Q: The target is a DUF7793 domain-containing protein from Nannocystis.

Target sequence: MPFFYEEATTPQNRPLLRILARDEVTLADAEGLGARIEVGAPNHRWRILSIVEKGTEYSAGARKYFPSLQPKYGAIAVVVTSPIVRAAINMMMRLTGQAPNLRLFTTEAEGLAWLDELEI

Starting minibinder: SDEEKIKRVAEYFVEVAKEIKGFDPNNPVSLVLITDSDFAKAAKKVAKRRPDEFTEEFQKEIIKEAEEIDDNGAAKELKKLFKKIFQ

Here is the predicted structure of the unmutated complex.
Amino acid sequence: MPFFYEEATTPQNRPLLRILARDEVTLADAEGLGARIEVGAPNHRWRILSIVEKGTEYSAGARKYFPSLQPKYGAIAVVVTSPIVRAAINMMMRLTGQAPNLRLFTTEAEGLAWLDELEI
Amino acid sequence: SDEEKIKRVAEYFVEVAKEIKGFDPNNPVSLVLITDSDFAKAAKKVAKRRPDEFTEEFQKEIIKEAEEIDDNGAAKELKKLFKKIFQ
């Protein structure tokens, strides 16, 4: 399983879904996350802290599916350790704009702090 | 202008991302799904498709903008990647 889930709370005691992503994330894995956060599901509109291990891969199906999840989570902090990937994403966001409920971080602590401050 | 150079570099990264299956260039969520291995393969394809546009001058511009975005590690890794593309 490429996703490891942990239900937690932020420092201000707000519900948080922590996800560790590694290996290969398939469409079925992405749909599994979707089922957790769908309308009426336990983690619907929760804050998500996603830690992406170096070497993680996404199938084409997963990449196509994930954008549909944006209305189903409250906010997502994505922790990425690759310098090239971070630079590329930040540069491209200058052209495409940023989603207000999604941000990239270098550390888990920074991502958690951002999620804790957000008003959802 | 400097803004045109920044835009051209950003467009290069978007072009690289478009070589990754399942990427949606109009959705910021798709952008955060780029990985190291997919980026390296896609960057090689883009560079080889239009080698006349992937000049040493343009490579230096890409590296410069990546370094200014904040991470000296990105510049070092991009230099290594660009060296390998034509080996």
């Amino acid at each position: 399983m490429p996703f490891f889930y942990e239900e937690a709370t932020t420092p201000q005691n707000r519900p948080l879904l922590r996800i560790l992503a590694r290996d290969e994330v398939t469409l079925a894995d992405a749909e599994g996350l979707g089922a957790r956060i769908e309308v009426g599901a336990p983690n619907h509109r929760w804050r998500i802290l996603s830690i992406v291990e170096k070497g993680t891969e996404y199938s084409a199906g997963a990449r196509k599916y994930f954008p549909s999840l944006q209305p189903k989570y409250g906010a997502i902090a994505v922790v990425v350790t690759s310098p090239i990937v971070r630079a590329a994403i930040n540069m491209m966001m200058r052209l495409t704009g940023q989603a207000p409920n999604l941000r990239l971080f270098t550390t888990e602590a920074e991502g958690l702090a951002w999620l804790d401050e957000l008003e959802i | 202008s400097d803004e045109e150079k920044i835009k051209r570099v950003a467009e290069y990264f978007v072009e690289v991302a478009k070589e990754i299956k399942g990427f949606d260039p109009n959705n910021p969520v798709s952008l955060v799904l780029i990985t190291d291995s997919d980026f390296a393969k896609a960057a090689k394809k883009v560079a080889k498709r239009r080698p006349d546009e992937f000049t040493e001058e343009f490579q230096k511009e890409i590296i410069k903008e990546a370094e200014e975005i904040d991470d000296n590690g990105a510049a070092k890794e991009l230099k290594k990647l660009f060296k390998k593309i034509f080996q």

A: All structures and effects on binding here are computed rather than measured.

Q: Is the first trial, binder Ile20 to Glu, expected to increase affinity?

A: No, a decrease is expected. Ile20, in a loop, rests against target Arg63. Glutamate finds no steady partner despite its complementary charge, and the binder's first helix shifts its contacts.

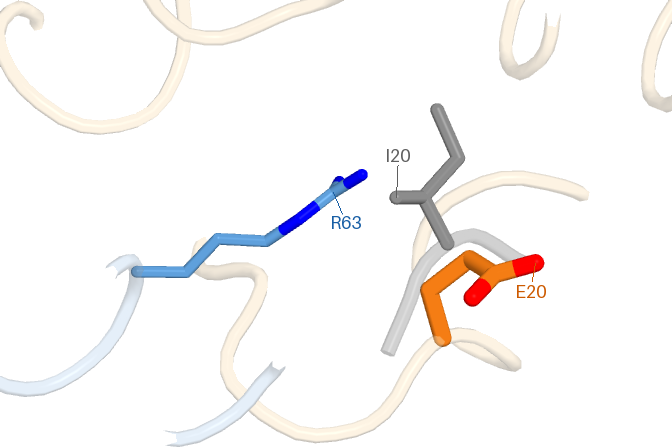
Ile20 to Glu, with the old side chain gray, the new one orange and target Arg63 blue. Throughout, dashed lines are the polar contacts of just the one model drawn; the text counts only contacts that most of the models share.

Q: Is Thr35 to Glu a gain or a loss for binding?

A: A predicted loss. This loop threonine lies against target Thr56 and Tyr58, whereas glutamate only grazes target residues Glu53 to Thr56. A longer, charged side chain seems to fit poorly here.

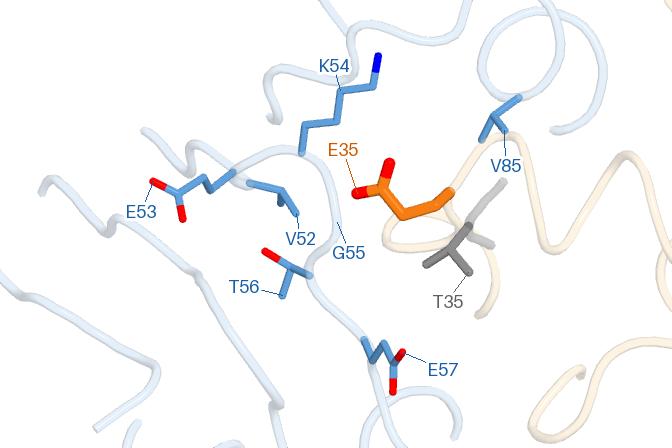
Thr35 to Glu, with target Val52 through Glu57 and Val85.

Q: Does Asp36 to Glu leave binding unchanged?

A: No, predicted binding goes up, and this becomes the current lead. Either acid, in the third helix, hydrogen-bonds to target Ser82. The extra reach may ease that bond, but the contacts don't explain the gain.

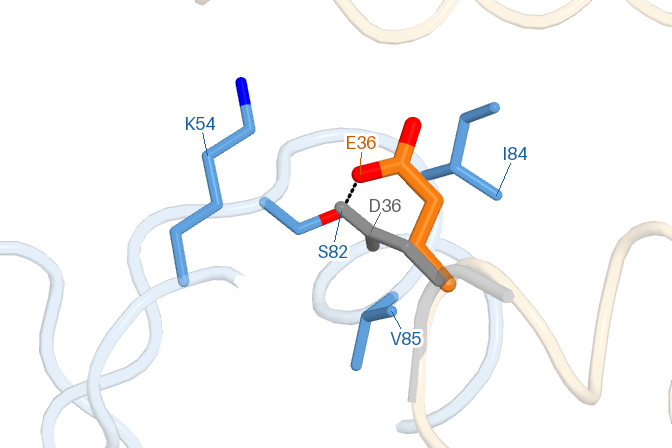
Asp36 to Glu, with target Lys54, Ser82, Ile84 and Val85.

Q: Is Val29 to Ala expected to raise affinity?

A: No, it is expected to lower it. From the second helix, valine touches target Phe66, Pro67, Gln70 and Leu102. Alanine reaches only Pro67, probably leaving this largely nonpolar patch underfilled.

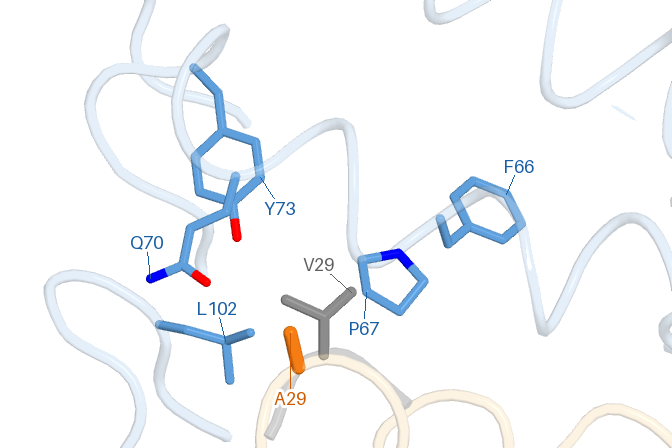
Val29 to Ala, with target Phe66, Pro67, Gln70, Tyr73 and Leu102.

Q: Would you call Thr35 to Trp a gain or a loss?

A: A large predicted loss. In the current lead, threonine hydrogen-bonds to target Glu57 and sits against Tyr58. Tryptophan gives up both interactions and lies along target Gly55 to Glu57, perhaps too bulky for threonine's place.

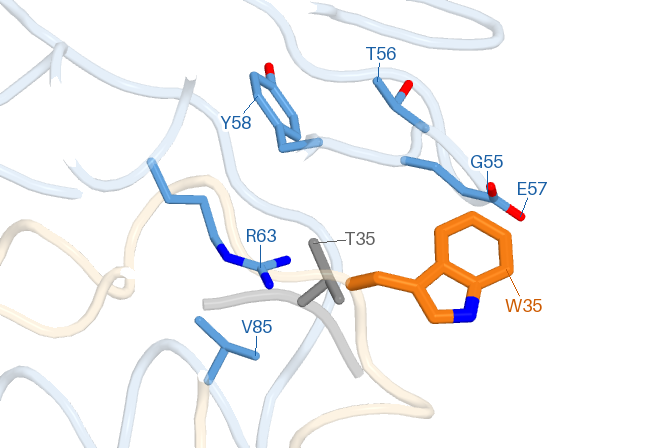
Thr35 to Trp, with target Gly55 through Tyr58, Arg63 and Val85.

Q: Do Thr35 to Gln and Ala74 to Phe together leave binding unchanged?

A: No, modelled binding falls sharply. Glutamine bonds to the backbone of target Thr56 but leaves Tyr58. In the fifth helix, position 74 trades target Pro83 for Ala87 and Ala88, while the binder's first helix loses contacts with target Ala88 and Met91. Either mutation could be responsible.

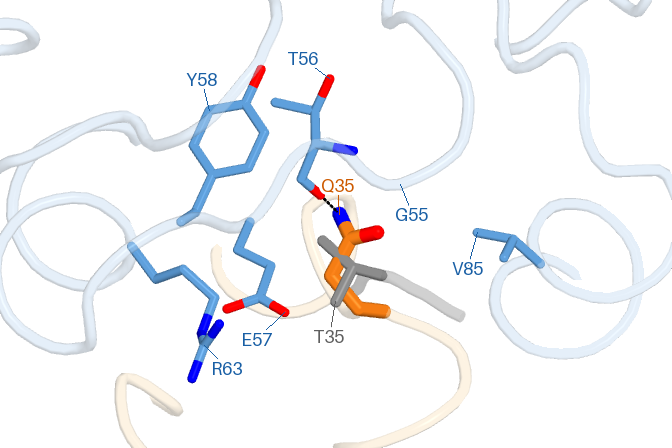
Thr35 to Gln, with target Gly55 through Tyr58, Arg63 and Val85.

Q: Should Phe13 to Glu with Asp70 to Pro increase affinity?

A: No, a decrease is expected. Phe13, in the first helix, covers target Ala88, Met91 and Met92; glutamate keeps only Met91 and adds a salt bridge to target Arg94. Loop residue Asp70 touches target Ala87 and pairs with Arg86, while proline makes no lasting contact. The new salt bridge apparently cannot offset the combined losses.

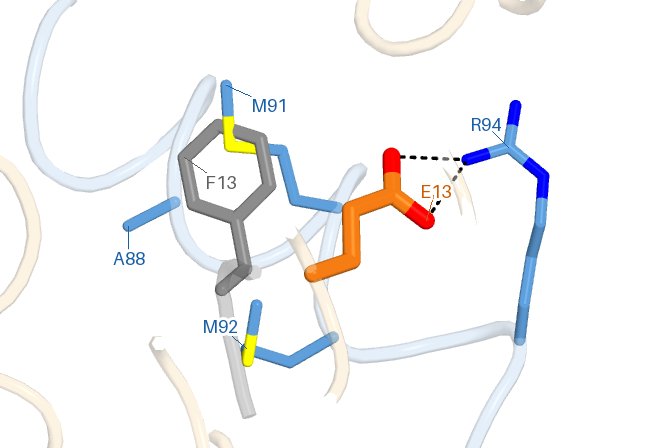
Phe13 to Glu, with target Ala88, Met91, Met92 and Arg94.

Q: Is Val29 to Leu with Leu31 to Ile a gain or a loss?

A: A predicted gain, and both join Glu36 in the current lead. Leu29 keeps valine's partners and adds target Tyr73. Ile31, also in the second helix, keeps target Met92 and Met93 and adds Ile89 and Thr96. Fuller nonpolar packing is a plausible reason, though this trial cannot divide the credit.

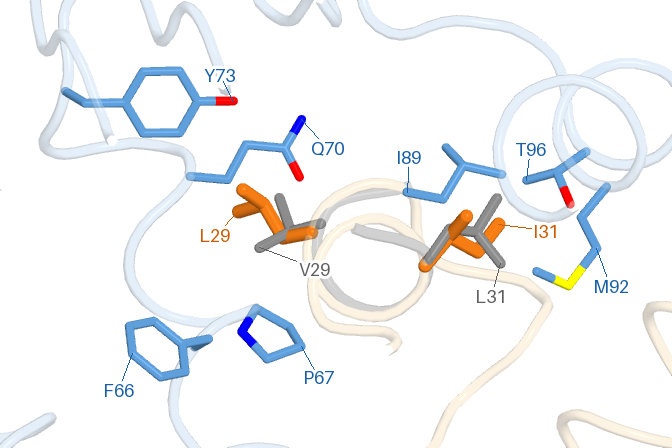
Val29 to Leu and Leu31 to Ile, with target Phe66, Pro67, Gln70, Tyr73, Ile89, Met92 and Thr96.

Q: Is binding unchanged by Phe13 to Ala with Pro25 to His?

A: No, computed binding goes down. Alanine keeps target Met91 but loses Ala88, while loop position 25 only brushes target Thr96 either way. The missing ring is the likelier cause, although it isn't tested alone.

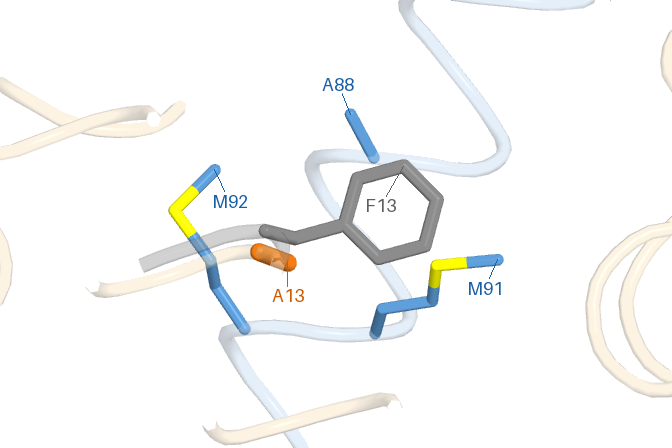
Phe13 to Ala, with target Ala88, Met91 and Met92.

Q: Is changing Ile31 back to Leu expected to increase affinity?

A: No, a large decrease is expected. Leucine holds target Met92 and Met93 but lets go of Ile89 and Thr96. The two side chains are the same size, so isoleucine's branching near the backbone seems to be what fits. With Leu29 still present, this trial isolates the value of Ile31.

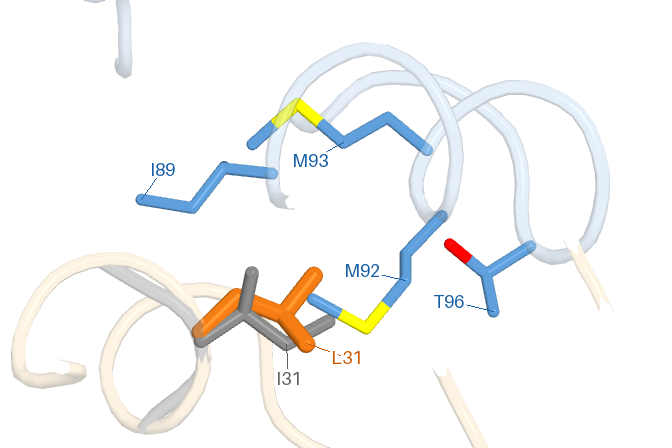
Ile31 to Leu, with target Ile89, Met92, Met93 and Thr96.

Q: Does Gly22 to Gln with Ala74 to Phe bring a gain or a loss?

A: A large predicted loss. Loop residue Gly22 hardly meets the target, and glutamine adds a hydrogen bond to target Arg63. Phe74 leaves target Pro83 for Ile84, Ala87 and Ala88, and the binder's first helix again loses contacts. The ring may be crowding that helix away.

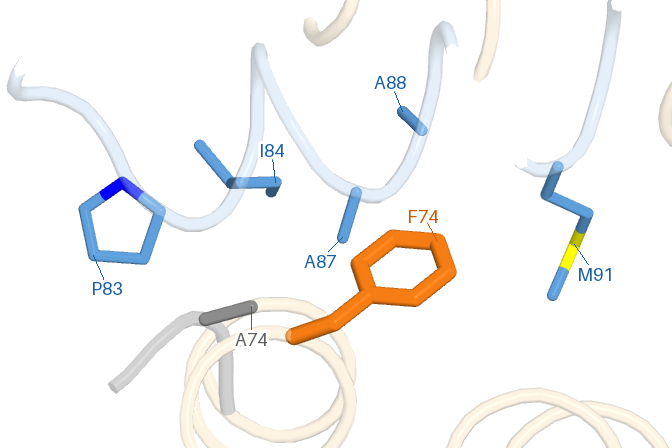
Ala74 to Phe, with target Pro83, Ile84, Ala87, Ala88 and Met91.

Q: Does Asp70 to Trp leave binding unchanged?

A: No, predicted binding drops steeply. Tryptophan lies against target Ala87 and Met91 but forfeits the salt bridge to Arg86, and binder Glu36 loses its bond to target Ser82. Added nonpolar surface seems a poor substitute for these polar links.

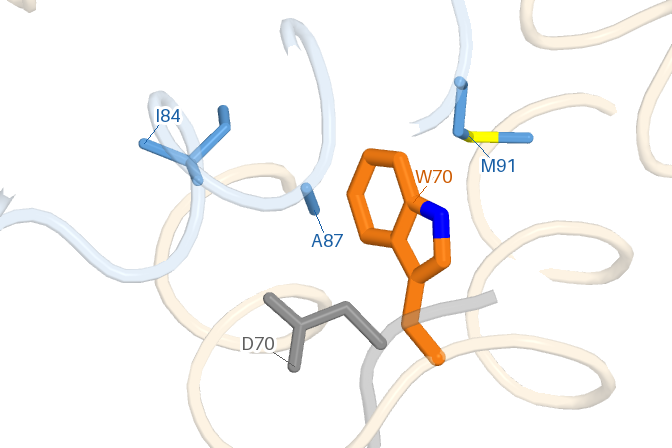
Asp70 to Trp, with the old binder laid onto the new pose beside target Ile84, Ala87 and Met91.

Q: Is Glu36 to Trp expected to strengthen binding?

A: No, much weaker binding is expected. Glutamate hydrogen-bonds to target Ser82, but the tryptophan variant cannot be placed reliably, so its contacts offer no explanation.

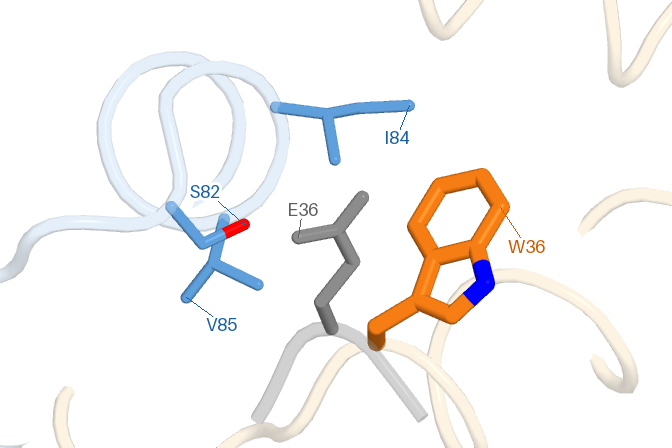
Glu36 to Trp, with target Ser82, Ile84 and Val85.

Q: Is Asn27 to Asp with Thr35 to Gln a gain or a loss?

A: A large computed loss. Loop position 27 touches target Pro67 either way. Gln35 moves from target Tyr58 to Thr56, and binder Leu33 loses its backbone hydrogen bond to target Arg63. Every replacement for Thr35 so far loses Tyr58, which points to that position, though the new charge at 27 could contribute.

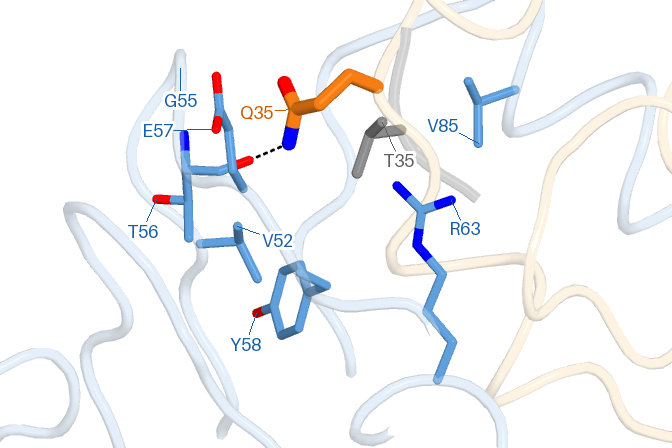
Thr35 to Gln, with target Val52, Gly55 through Tyr58, Arg63 and Val85.

Q: Do Phe23 to Leu and Ile34 to Leu leave binding as it is?

A: No, predicted binding goes up, and both loop mutations enter the current lead. The old side chains both touch target Met92. Leu23 instead rests on target Arg63, and Leu34 on target Val85 and Ile89, while binder Phe13 regains Met92. The packing may be better distributed, but neither mutation is tested alone.

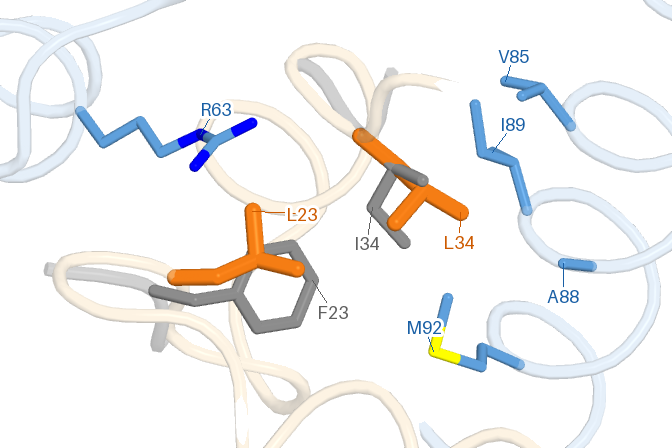
Ile34 to Leu and Phe23 to Leu, with target Arg63, Val85, Ala88, Ile89 and Met92.

Q: Should Ile6 to Tyr with Ala74 to Phe increase affinity?

A: No, a large decrease is expected. In the first helix, Ile6 touches target Arg94; tyrosine adds a hydrogen bond to it and reaches Met91. Phe74 swaps target Pro83 for Ile84 and Ala87, and binder Val9 and Ala10 lose target Met91. That loss accompanies every Phe74 variant, implicating the ring without isolating it.

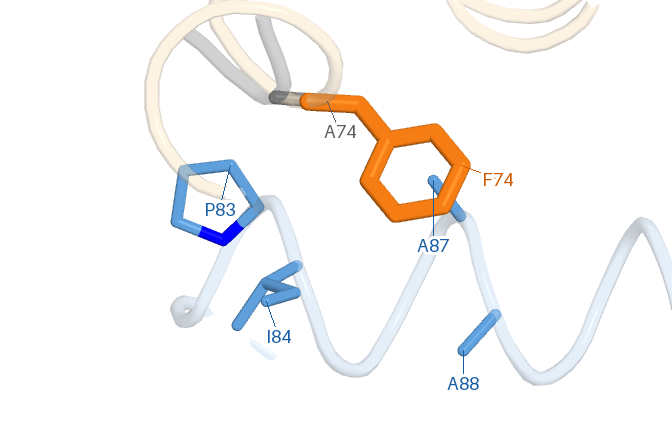
Ala74 to Phe, with target Pro83, Ile84, Ala87 and Ala88.

Q: Is Leu33 to Gly a gain or a loss?

A: A predicted loss. The backbone hydrogen bond to target Arg63 survives, but leucine's packing against target Tyr58, Arg63 and Phe66 disappears. Glycine may also loosen the second helix, where it sits.

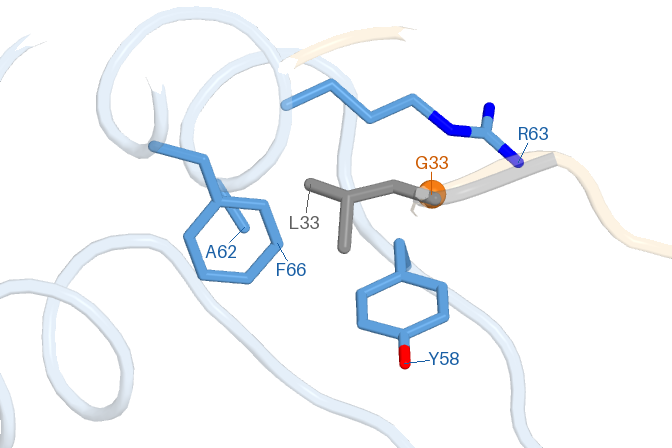
Leu33 to Gly, with target Tyr58, Ala62, Arg63 and Phe66.

Q: Which design comes out best overall?

A: The one carrying Phe23 to Leu, Val29 to Leu, Leu31 to Ile, Ile34 to Leu and Asp36 to Glu. It is predicted to bind far better than the start, with a confidently modelled interface.

Final sequence: SDEEKIKRVAEYFVEVAKEIKGLDPNNPLSIVLLTESDFAKAAKKVAKRRPDEFTEEFQKEIIKEAEEIDDNGAAKELKKLFKKIFQ

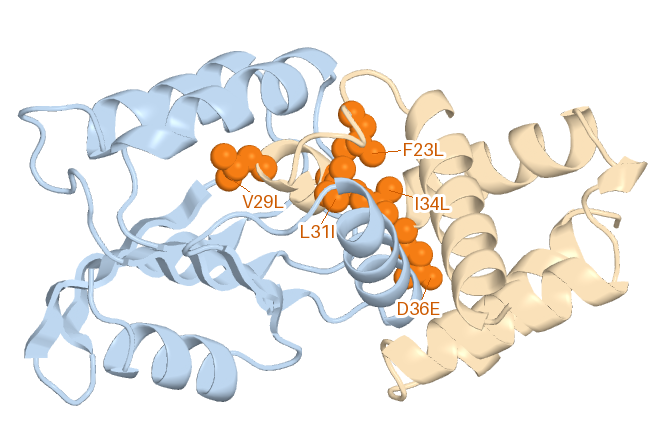
The final complex, with the target pale blue, the binder pale orange and the side chains that differ from the start as orange spheres.

Q: What does this target want from a binder?

A: The predictions favor closely fitted nonpolar side chains along the target helix from Pro83 to Thr96. The binder supplies Ile31, where shape matters as well as size, along with Phe13, Leu34 and a small Ala74. Binder Phe39, Ile69 and Leu78 also lie there but are untested. Nearby, binder Leu23, Leu29 and Leu33 cover the surface around target Tyr58, Arg63 and Pro67.

The favored polar links are binder Thr35 to target Glu57, with packing on Tyr58, binder Glu36 to target Ser82, and binder Asp70 to target Arg86.

The predictions argue against shrinking binder positions 29 or 33, putting glutamate at 20, lengthening Thr35, or placing tryptophan at 36 or 70. Paired mutations also suggest keeping the ring at 13 and avoiding one at 74. New contacts often fail to help when they displace existing ones.